User: What surface does this nanobody cover on its target, a bacterial GIY-YIG domain-containing protein?

Target: MYFTYILYSLINNQYYIGCTNNLNDRIKRHNSGKVRSTKSYKPWKLVYKEAYNTLSEARKRESQIKSWHKRATIEKLINGLIV

Starting nanobody: DVQLVESGGGLVQAGGSLRLSCAASGFTFSKSLMYWGRQAPGKGREWVSGINHFRNITAYASSVKGRFTISRDNAKNTLYLQMNNLKPEDTALYYCVKNEVSEDDDYNIPNNKYYWGQGTQVTVSS

Predicted complex (target, then binder):
Amino acid sequence: MYFTYILYSLINNQYYIGCTNNLNDRIKRHNSGKVRSTKSYKPWKLVYKEAYNTLSEARKRESQIKSWHKRATIEKLINGLIV
Amino acid sequence: DVQLVESGGGLVQAGGSLRLSCAASGFTFSKSLMYWGRQAPGKGREWVSGINHFRNITAYASSVKGRFTISRDNAKNTLYLQMNNLKPEDTALYYCVKNEVSEDDDYNIPNNKYYWGQGTQVTVSS
Repeated sequence: MYFTYILYSLINNQYYIGCTNNLNDRIKRHNSGKVRSTKSYKPWKLVYKEAYNTLSEARKRESQIKSWHKRATIEKLINGLIV
Repeated sequence: DVQLVESGGGLVQAGGSLRLSCAASGFTFSKSLMYWGRQAPGKGREWVSGINHFRNITAYASSVKGRFTISRDNAKNTLYLQMNNLKPEDTALYYCVKNEVSEDDDYNIPNNKYYWGQGTQVTVSS
């Protein structure tokens, strides 16, 4: 089981989009400062997830979501207003 | 123009409570991440608590967790901080703070621009 996920930092209002086969472990790594890209703005909170059977599907969705760029579009996804 | 006007500060004895308010205007309050910050005498500015615009996700500095509660009323464009069990070390100028981010900004590029209000003084006597 693979997940495409979105984390949110209350420190700087930043979203992080990723994928993983172990969501709980990956969130713990972000919040323990073991991920360079996110350690400066911990704590991070999970605000969105999608499950996929394959890594390829999860990575494709990750890339799609990242390609939207705009905060408003990411927030619509999080709130269930778009797919 | 962004305006953030804090109120509700004052002199209170240790163990007491105060409720701070911040009246906001000049931006879409309901879409904004809001903070309370503070600056104690002789110290730098410290982040106290934040509340975001969706699901009202909150976080607190460890020094205030369990004693302070942040909240917002989007209909009134008002941010609140309920401060209970106040201690002398909570003495500070308290600021309402807005992160300067637009809905068109990129999701992953932090905008480190902040608007700070004028502050409201909280003084906790022993």

Model: It covers the target's strand and loop residues from Tyr8 to Ile17, the strand bearing Lys45 and Val47, and a largely helical stretch from Lys66 to Ile78. Numbering is sequential along each chain, with no antibody scheme. All structures and effects here are computed predictions, not binding measurements.

User: What does the nanobody substitution Phe54 to Arg do?

Model: Predicted affinity falls. In CDR2, Phe54 rests against the target's Tyr15, Glu75 and Ile78, whereas the mutant has no reliable placement. A charged side chain probably suits this partly hydrophobic patch poorly, even with a glutamate nearby.

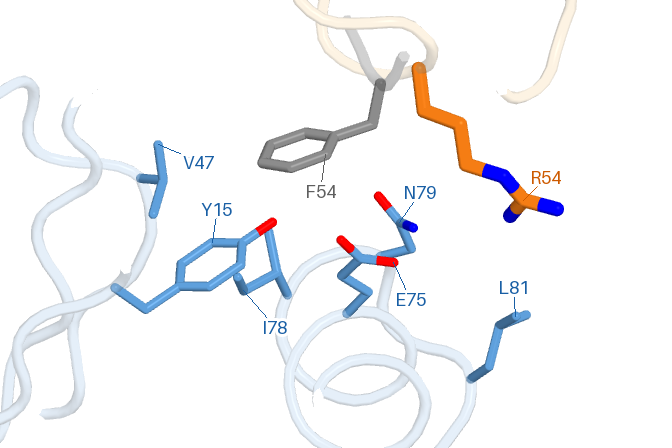
Phe54 to Arg near the target's Tyr15, Glu75 and Ile78, with the old side chain gray, the new one orange and target residues blue. Each close-up shows one of several predicted models, with close polar atoms joined by dashes; the description keeps to bonds found in a majority of the models.

User: And Phe54 to Asn?

Model: This too is expected to reduce affinity, and the binding arrangement is again uncertain. Asparagine is neutral, so the two results together suggest that the ring's nonpolar surface matters.

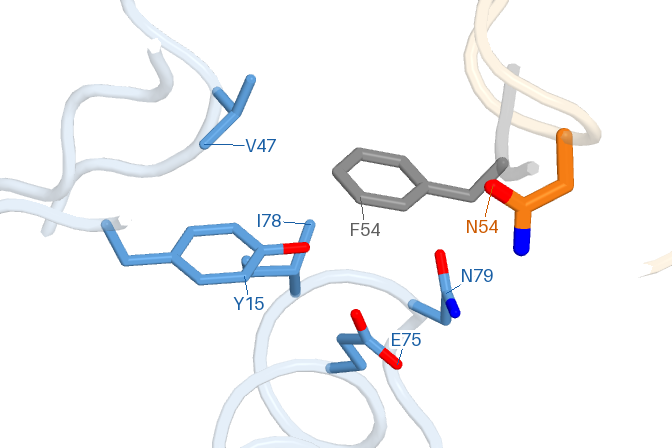
Phe54 to Asn beside the target's Tyr15, Glu75 and Ile78.

User: What about Tyr35 to Glu, in CDR1?

Model: Predicted affinity drops. Tyr35 hydrogen-bonds to the backbone of the target's Leu10 and Ile11, while the mutant cannot be placed with confidence. Glutamate is shorter and may bury a charge beside these hydrophobic residues.

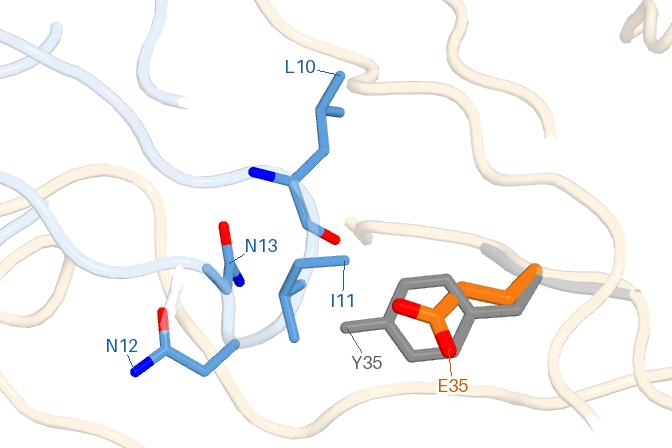
Tyr35 to Glu, overlaid on the earlier pose, near the target's Leu10 and Ile11.

User: Suppose Leu33 to Ile, Ser102 to Pro and Pro110 to Leu come together.

Model: They are expected to reduce affinity. Originally Leu33 meets the target's Leu10 and Asn13, Ser102 grazes its Arg71, and Pro110 lies against its Asn12 and Gln14. Moving prolines could reshape CDR3, but the mutant's pose is uncertain and no substitution can be singled out.

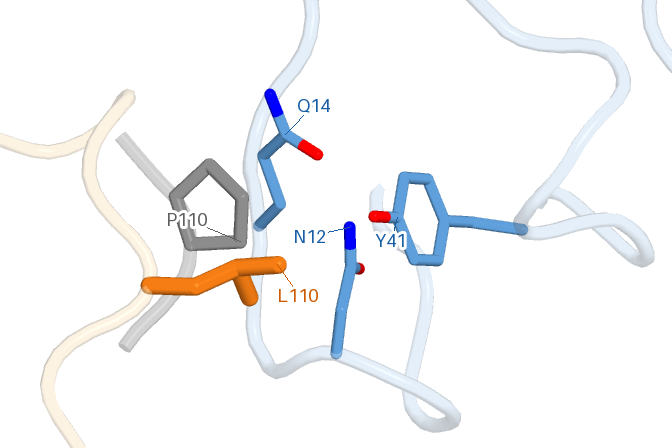
Pro110 to Leu near the target's Asn12 and Gln14.

User: And Leu33 to Phe alone?

Model: Predicted affinity falls, and no dependable pose emerges. The ring may be too bulky for leucine's space against the target's Leu10 and Asn13.

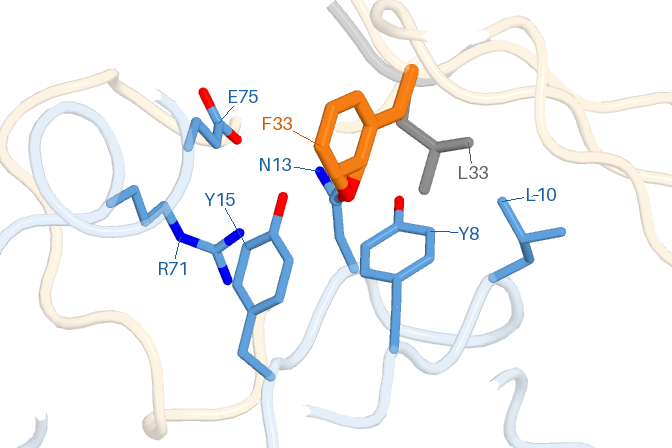
Leu33 to Phe beside the target's Leu10 and Asn13.

User: How does Asp105 to Gln fare?

Model: Predicted affinity is about the same, so the starting sequence remains the working design. Both residues bond backbone to backbone with the target's Arg71, which probably explains why the side chain matters little.

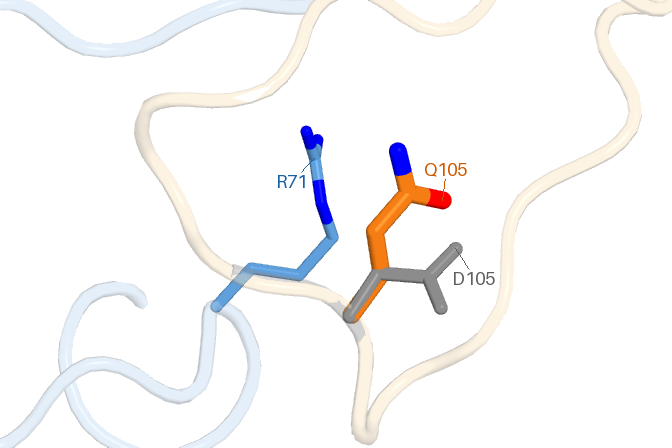
Asp105 to Gln beside the target's Arg71.

User: What about Asn52 to Ala with Tyr114 to Lys?

Model: The pair is expected to enhance affinity and enters the working design. Ala52 keeps asparagine's contact with the target's Tyr8, while Lys114 hydrogen-bonds to the target's Asn12, which tyrosine only brushed.

The nanobody's framework Trp47 also gains contact with the target's Pro43 and Leu10, including a hydrogen bond to the Leu10 backbone. Tyr35 loses its bond to that backbone, and Phe54 leaves the target's Tyr15 and Ile78. The smaller alanine may let the nanobody settle differently, but either substitution could be responsible.

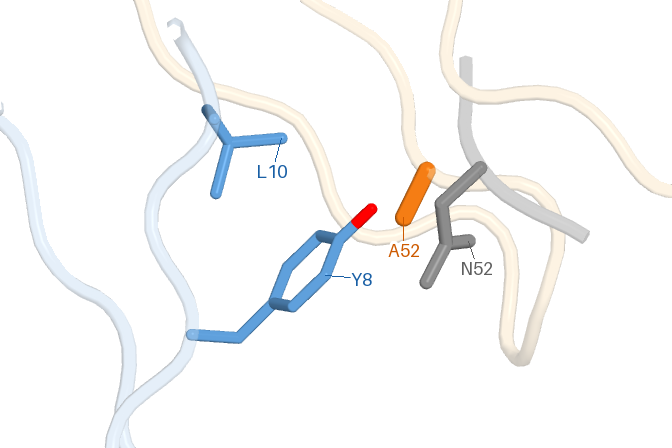
Asn52 to Ala near the target's Tyr8 and Leu10.

User: And Asn99 to Asp, in CDR3?

Model: Predicted affinity rises, so Asp99 joins the working design. Asparagine hydrogen-bonds to the backbone of the target's Ile11; aspartate instead sits against the target's Asn13 and bonds to it. A carboxylate is a good acceptor for an amide, which may explain the gain.

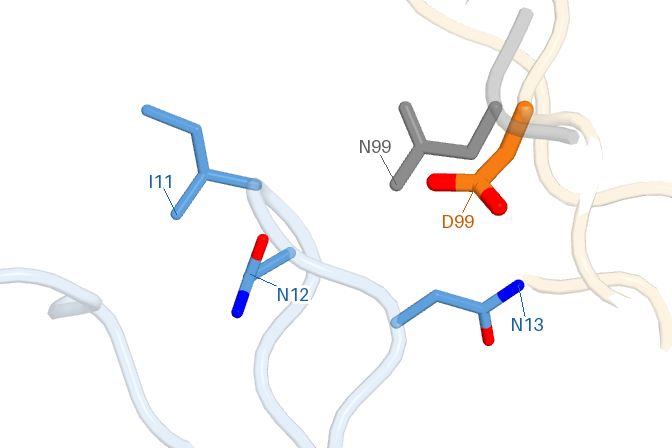
Asn99 to Asp near the target's Ile11, Asn12 and Asn13.

User: What happens with Ala52 to Trp, Phe54 to Met and Asn112 to Leu?

Model: Predicted affinity falls. Trp52 reaches beyond the target's Tyr8 to its Tyr15 and Val47. Phe54 by now touches the target's Tyr8, Val47 and Ile78, whereas Met54 meets its Glu75, Ile78 and Asn79. Leu112 gives up a faint contact with the target's Asn12.

Asp99 also loses its bond to the target's Asn13, and Ile57 its contact with the target's Leu10. Tryptophan may displace its neighbors, though its effect is not isolated.

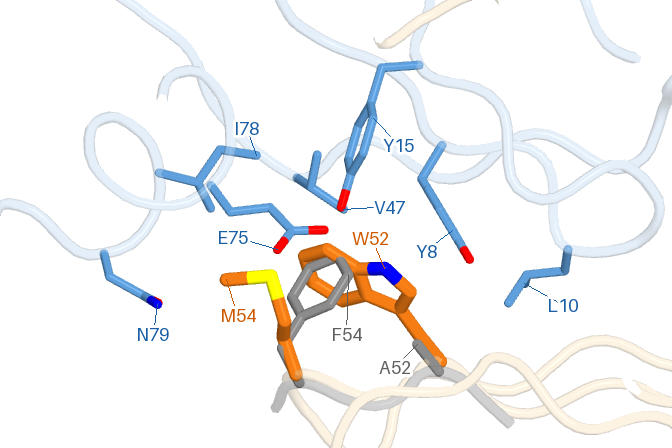
Ala52 to Trp and Phe54 to Met among the target's Tyr8, Tyr15, Val47 and Ile78.

User: And Leu33 to Tyr with Arg55 to Trp?

Model: This mutant is expected to reduce affinity. Tyr33 keeps leucine's contacts and adds hydrogen bonds to the backbone of the target's Leu10 and Ile11. Trp55 trades arginine's bonds to the backbone of the target's Val47 and Ile78 for packing against those residues and Tyr15, plus a bond to its Asn79.

However, Trp47 leaves the target's Pro43, and Phe54 shifts from its Tyr8 and Val47 to Glu75. New contacts may come at the expense of the overall fit.

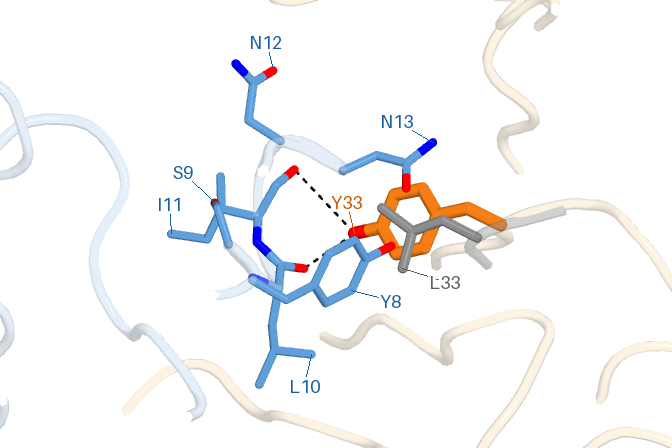
Leu33 to Tyr beside the target's Leu10, Ile11 and Asn13.

User: What does Ser102 to Glu do?

Model: It leaves predicted affinity essentially unchanged and is not kept. Like serine, glutamate only skims the target's Arg71, forming no salt bridge. Elsewhere, CDR3 gains bonds to the target's Asn12 and loses contacts with its Gln14.

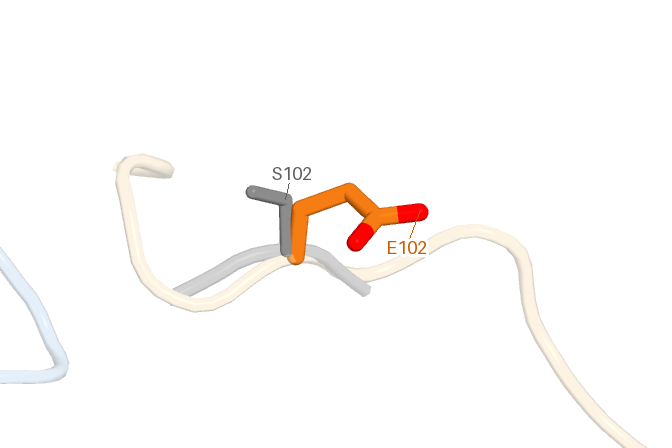
Ser102 to Glu, with no target residue near enough to draw.

User: How about Gly50 to His, His53 to Gln and Phe54 to Leu?

Model: Predicted affinity falls sharply. In the working design, Gly50 just reaches the target's Leu10, His53 hydrogen-bonds to its Glu75, and Phe54 covers its Tyr8, Val47 and Ile78. The mutant has no trustworthy pose, so crowding at 50, an altered bond at 53 and the missing ring are all possible causes.

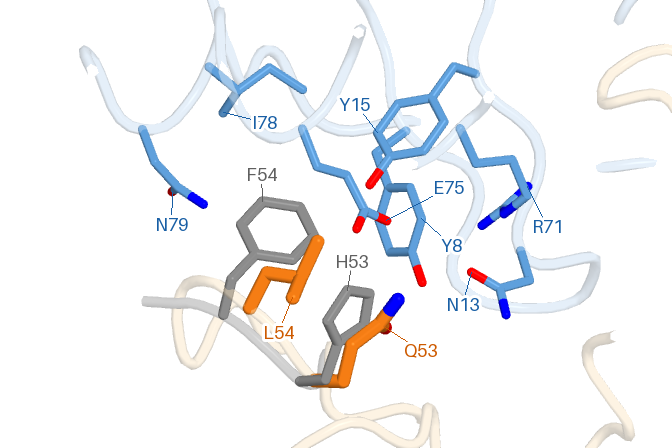
His53 to Gln and Phe54 to Leu, overlaid on the earlier pose, near the target's Tyr8, Glu75 and Ile78.

User: And Met34 to Trp, Arg55 to Pro and Ile109 to Asn?

Model: These are expected to enhance affinity greatly, and all enter the working design. Pro55 replaces arginine's hydrogen bonds to the target backbone with nonpolar contact against the target's Tyr8, Tyr15 and Val47. Lys31 gains a salt bridge with the target's Glu75, and Leu33 reaches its Ile11. Phe54 moves from the target's Tyr8 and Val47 toward Glu75, and Ala59 leaves its Leu10.

Proline plausibly suits this hydrophobic patch. Positions 34 and 109 make no lasting target contact before or after, but they could act indirectly, so the credit belongs to the set.

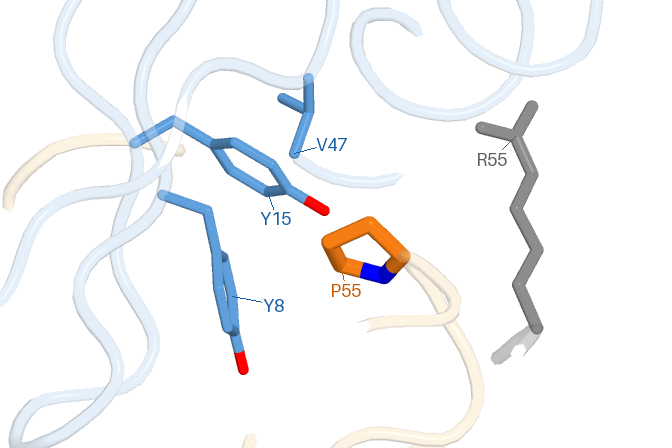
Arg55 to Pro, with the old nanobody overlaid on the new pose, against the target's Tyr8, Tyr15 and Val47.

User: What about Tyr107 to His?

Model: Predicted affinity declines. Tyr107 contacts the target's Tyr15, Ile17, Lys66, His69 and Ile74, with backbone bonds to Tyr15 and His69. Histidine gains a bond to the backbone of the target's Trp68, but loses Ile17, Lys66 and the His69 backbone bond. The smaller ring probably fills this pocket less well.

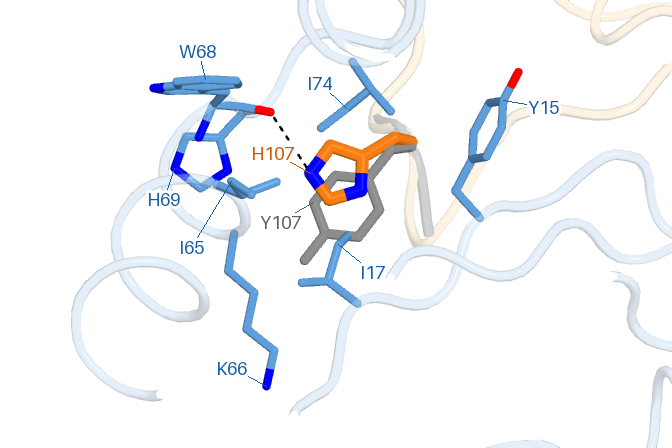
Tyr107 to His among the target's Tyr15, Ile17, Lys66, Trp68 and His69.

User: And Ile57 to Asp, Glu103 to Tyr and Asn108 to Tyr?

Model: A large fall in affinity is predicted. Ile57 lies against the target's Tyr8, Leu10, Lys45 and Val47, while the backbones of Glu103 and Asn108 bond to its Ala72 and Gln14, respectively. The mutant's placement is unresolved. Charge in isoleucine's largely nonpolar site is a plausible cause, though the tyrosines may contribute.

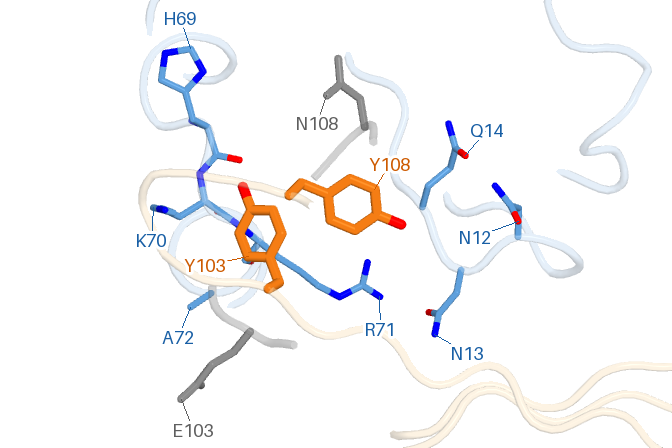
Glu103 to Tyr and Asn108 to Tyr, overlaid on the earlier pose, near the target's Gln14, Arg71 and Ala72.

User: How does Pro55 to Phe compare?

Model: Predicted affinity holds about steady, and proline stays. Phe55 covers the same target residues and adds Ile78, while Phe54 swaps the target's Glu75, Ile78 and Asn79 for Tyr8. The gains and losses may cancel, and proline's rigidity appears dispensable.

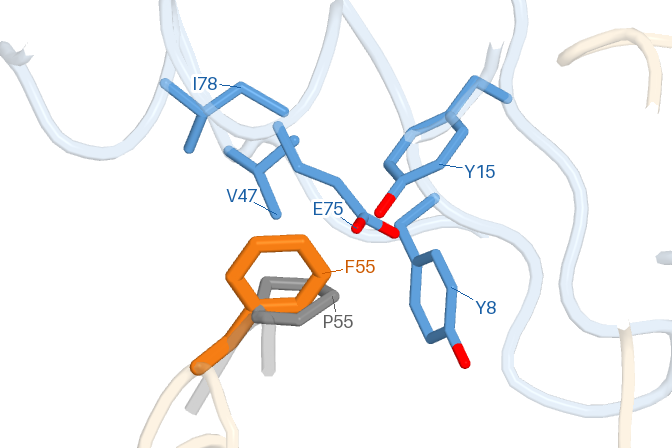
Pro55 to Phe against the target's Tyr8, Tyr15, Val47 and Ile78.

User: And Leu33 to Met, Pro55 to Gly and Val101 to Phe?

Model: They are expected to reduce affinity substantially. Beforehand, Leu33 meets the target's Leu10, Ile11 and Asn13, Pro55 its Tyr8, Tyr15 and Val47, and Val101 its Asn13 and Arg71. Glycine removes packing surface and phenylalanine may crowd, but without a credible pose the cause stays open.

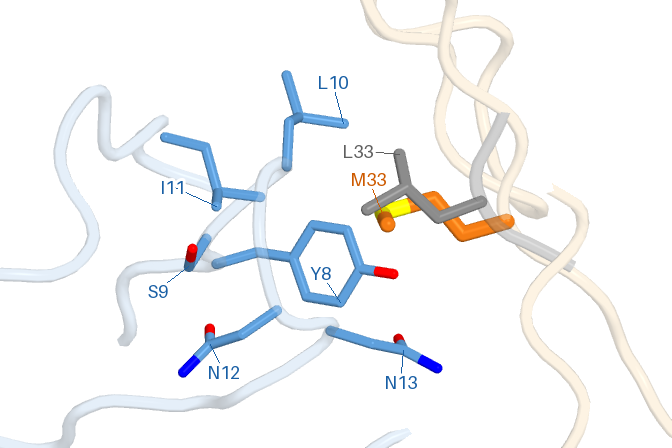
Leu33 to Met near the target's Leu10, Ile11 and Asn13.

User: Which design comes out best overall?

Model: The one carrying Met34 to Trp, Asn52 to Ala, Arg55 to Pro, Asn99 to Asp, Ile109 to Asn and Tyr114 to Lys. Its interface is modelled confidently, and its predicted affinity is far above that of the start.

Its sequence: DVQLVESGGGLVQAGGSLRLSCAASGFTFSKSLWYWGRQAPGKGREWVSGIAHFPNITAYASSVKGRFTISRDNAKNTLYLQMNNLKPEDTALYYCVKDEVSEDDDYNNPNNKKYWGQGTQVTVSS

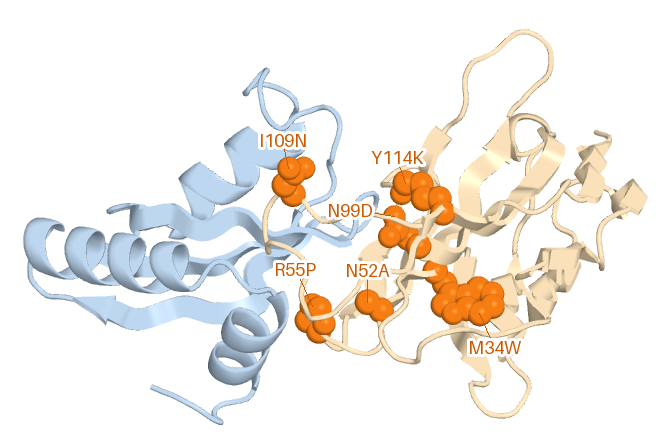
The final complex, with the target pale blue, the nanobody pale orange and side chains differing from the start as orange spheres.

User: So what does this target want from a binder?

Model: The predictions favor nonpolar cover for the target's Tyr8, Leu10, Tyr15, Val47 and Ile78. The nanobody supplies it with phenylalanine at 54, proline or phenylalanine at 55, isoleucine at 57 and a small alanine at 52. Leu33, Tyr35 and Trp47 surround the target's Leu10 and Ile11.

In CDR3, they favor aspartate at 99 facing the target's Asn13, and tyrosine at 107 in the pocket by its Ile17 and Ile74. Backbone bonds hold the target's Arg71 and Ala72, while positions 102 and 105 tolerate the polar replacements tried.

They argue against arginine or asparagine at 54, glutamate at 35, phenylalanine at 33 and histidine at 107. Bulk at 52 and charge at 57 also look unfavorable, though that evidence comes only from combined substitutions.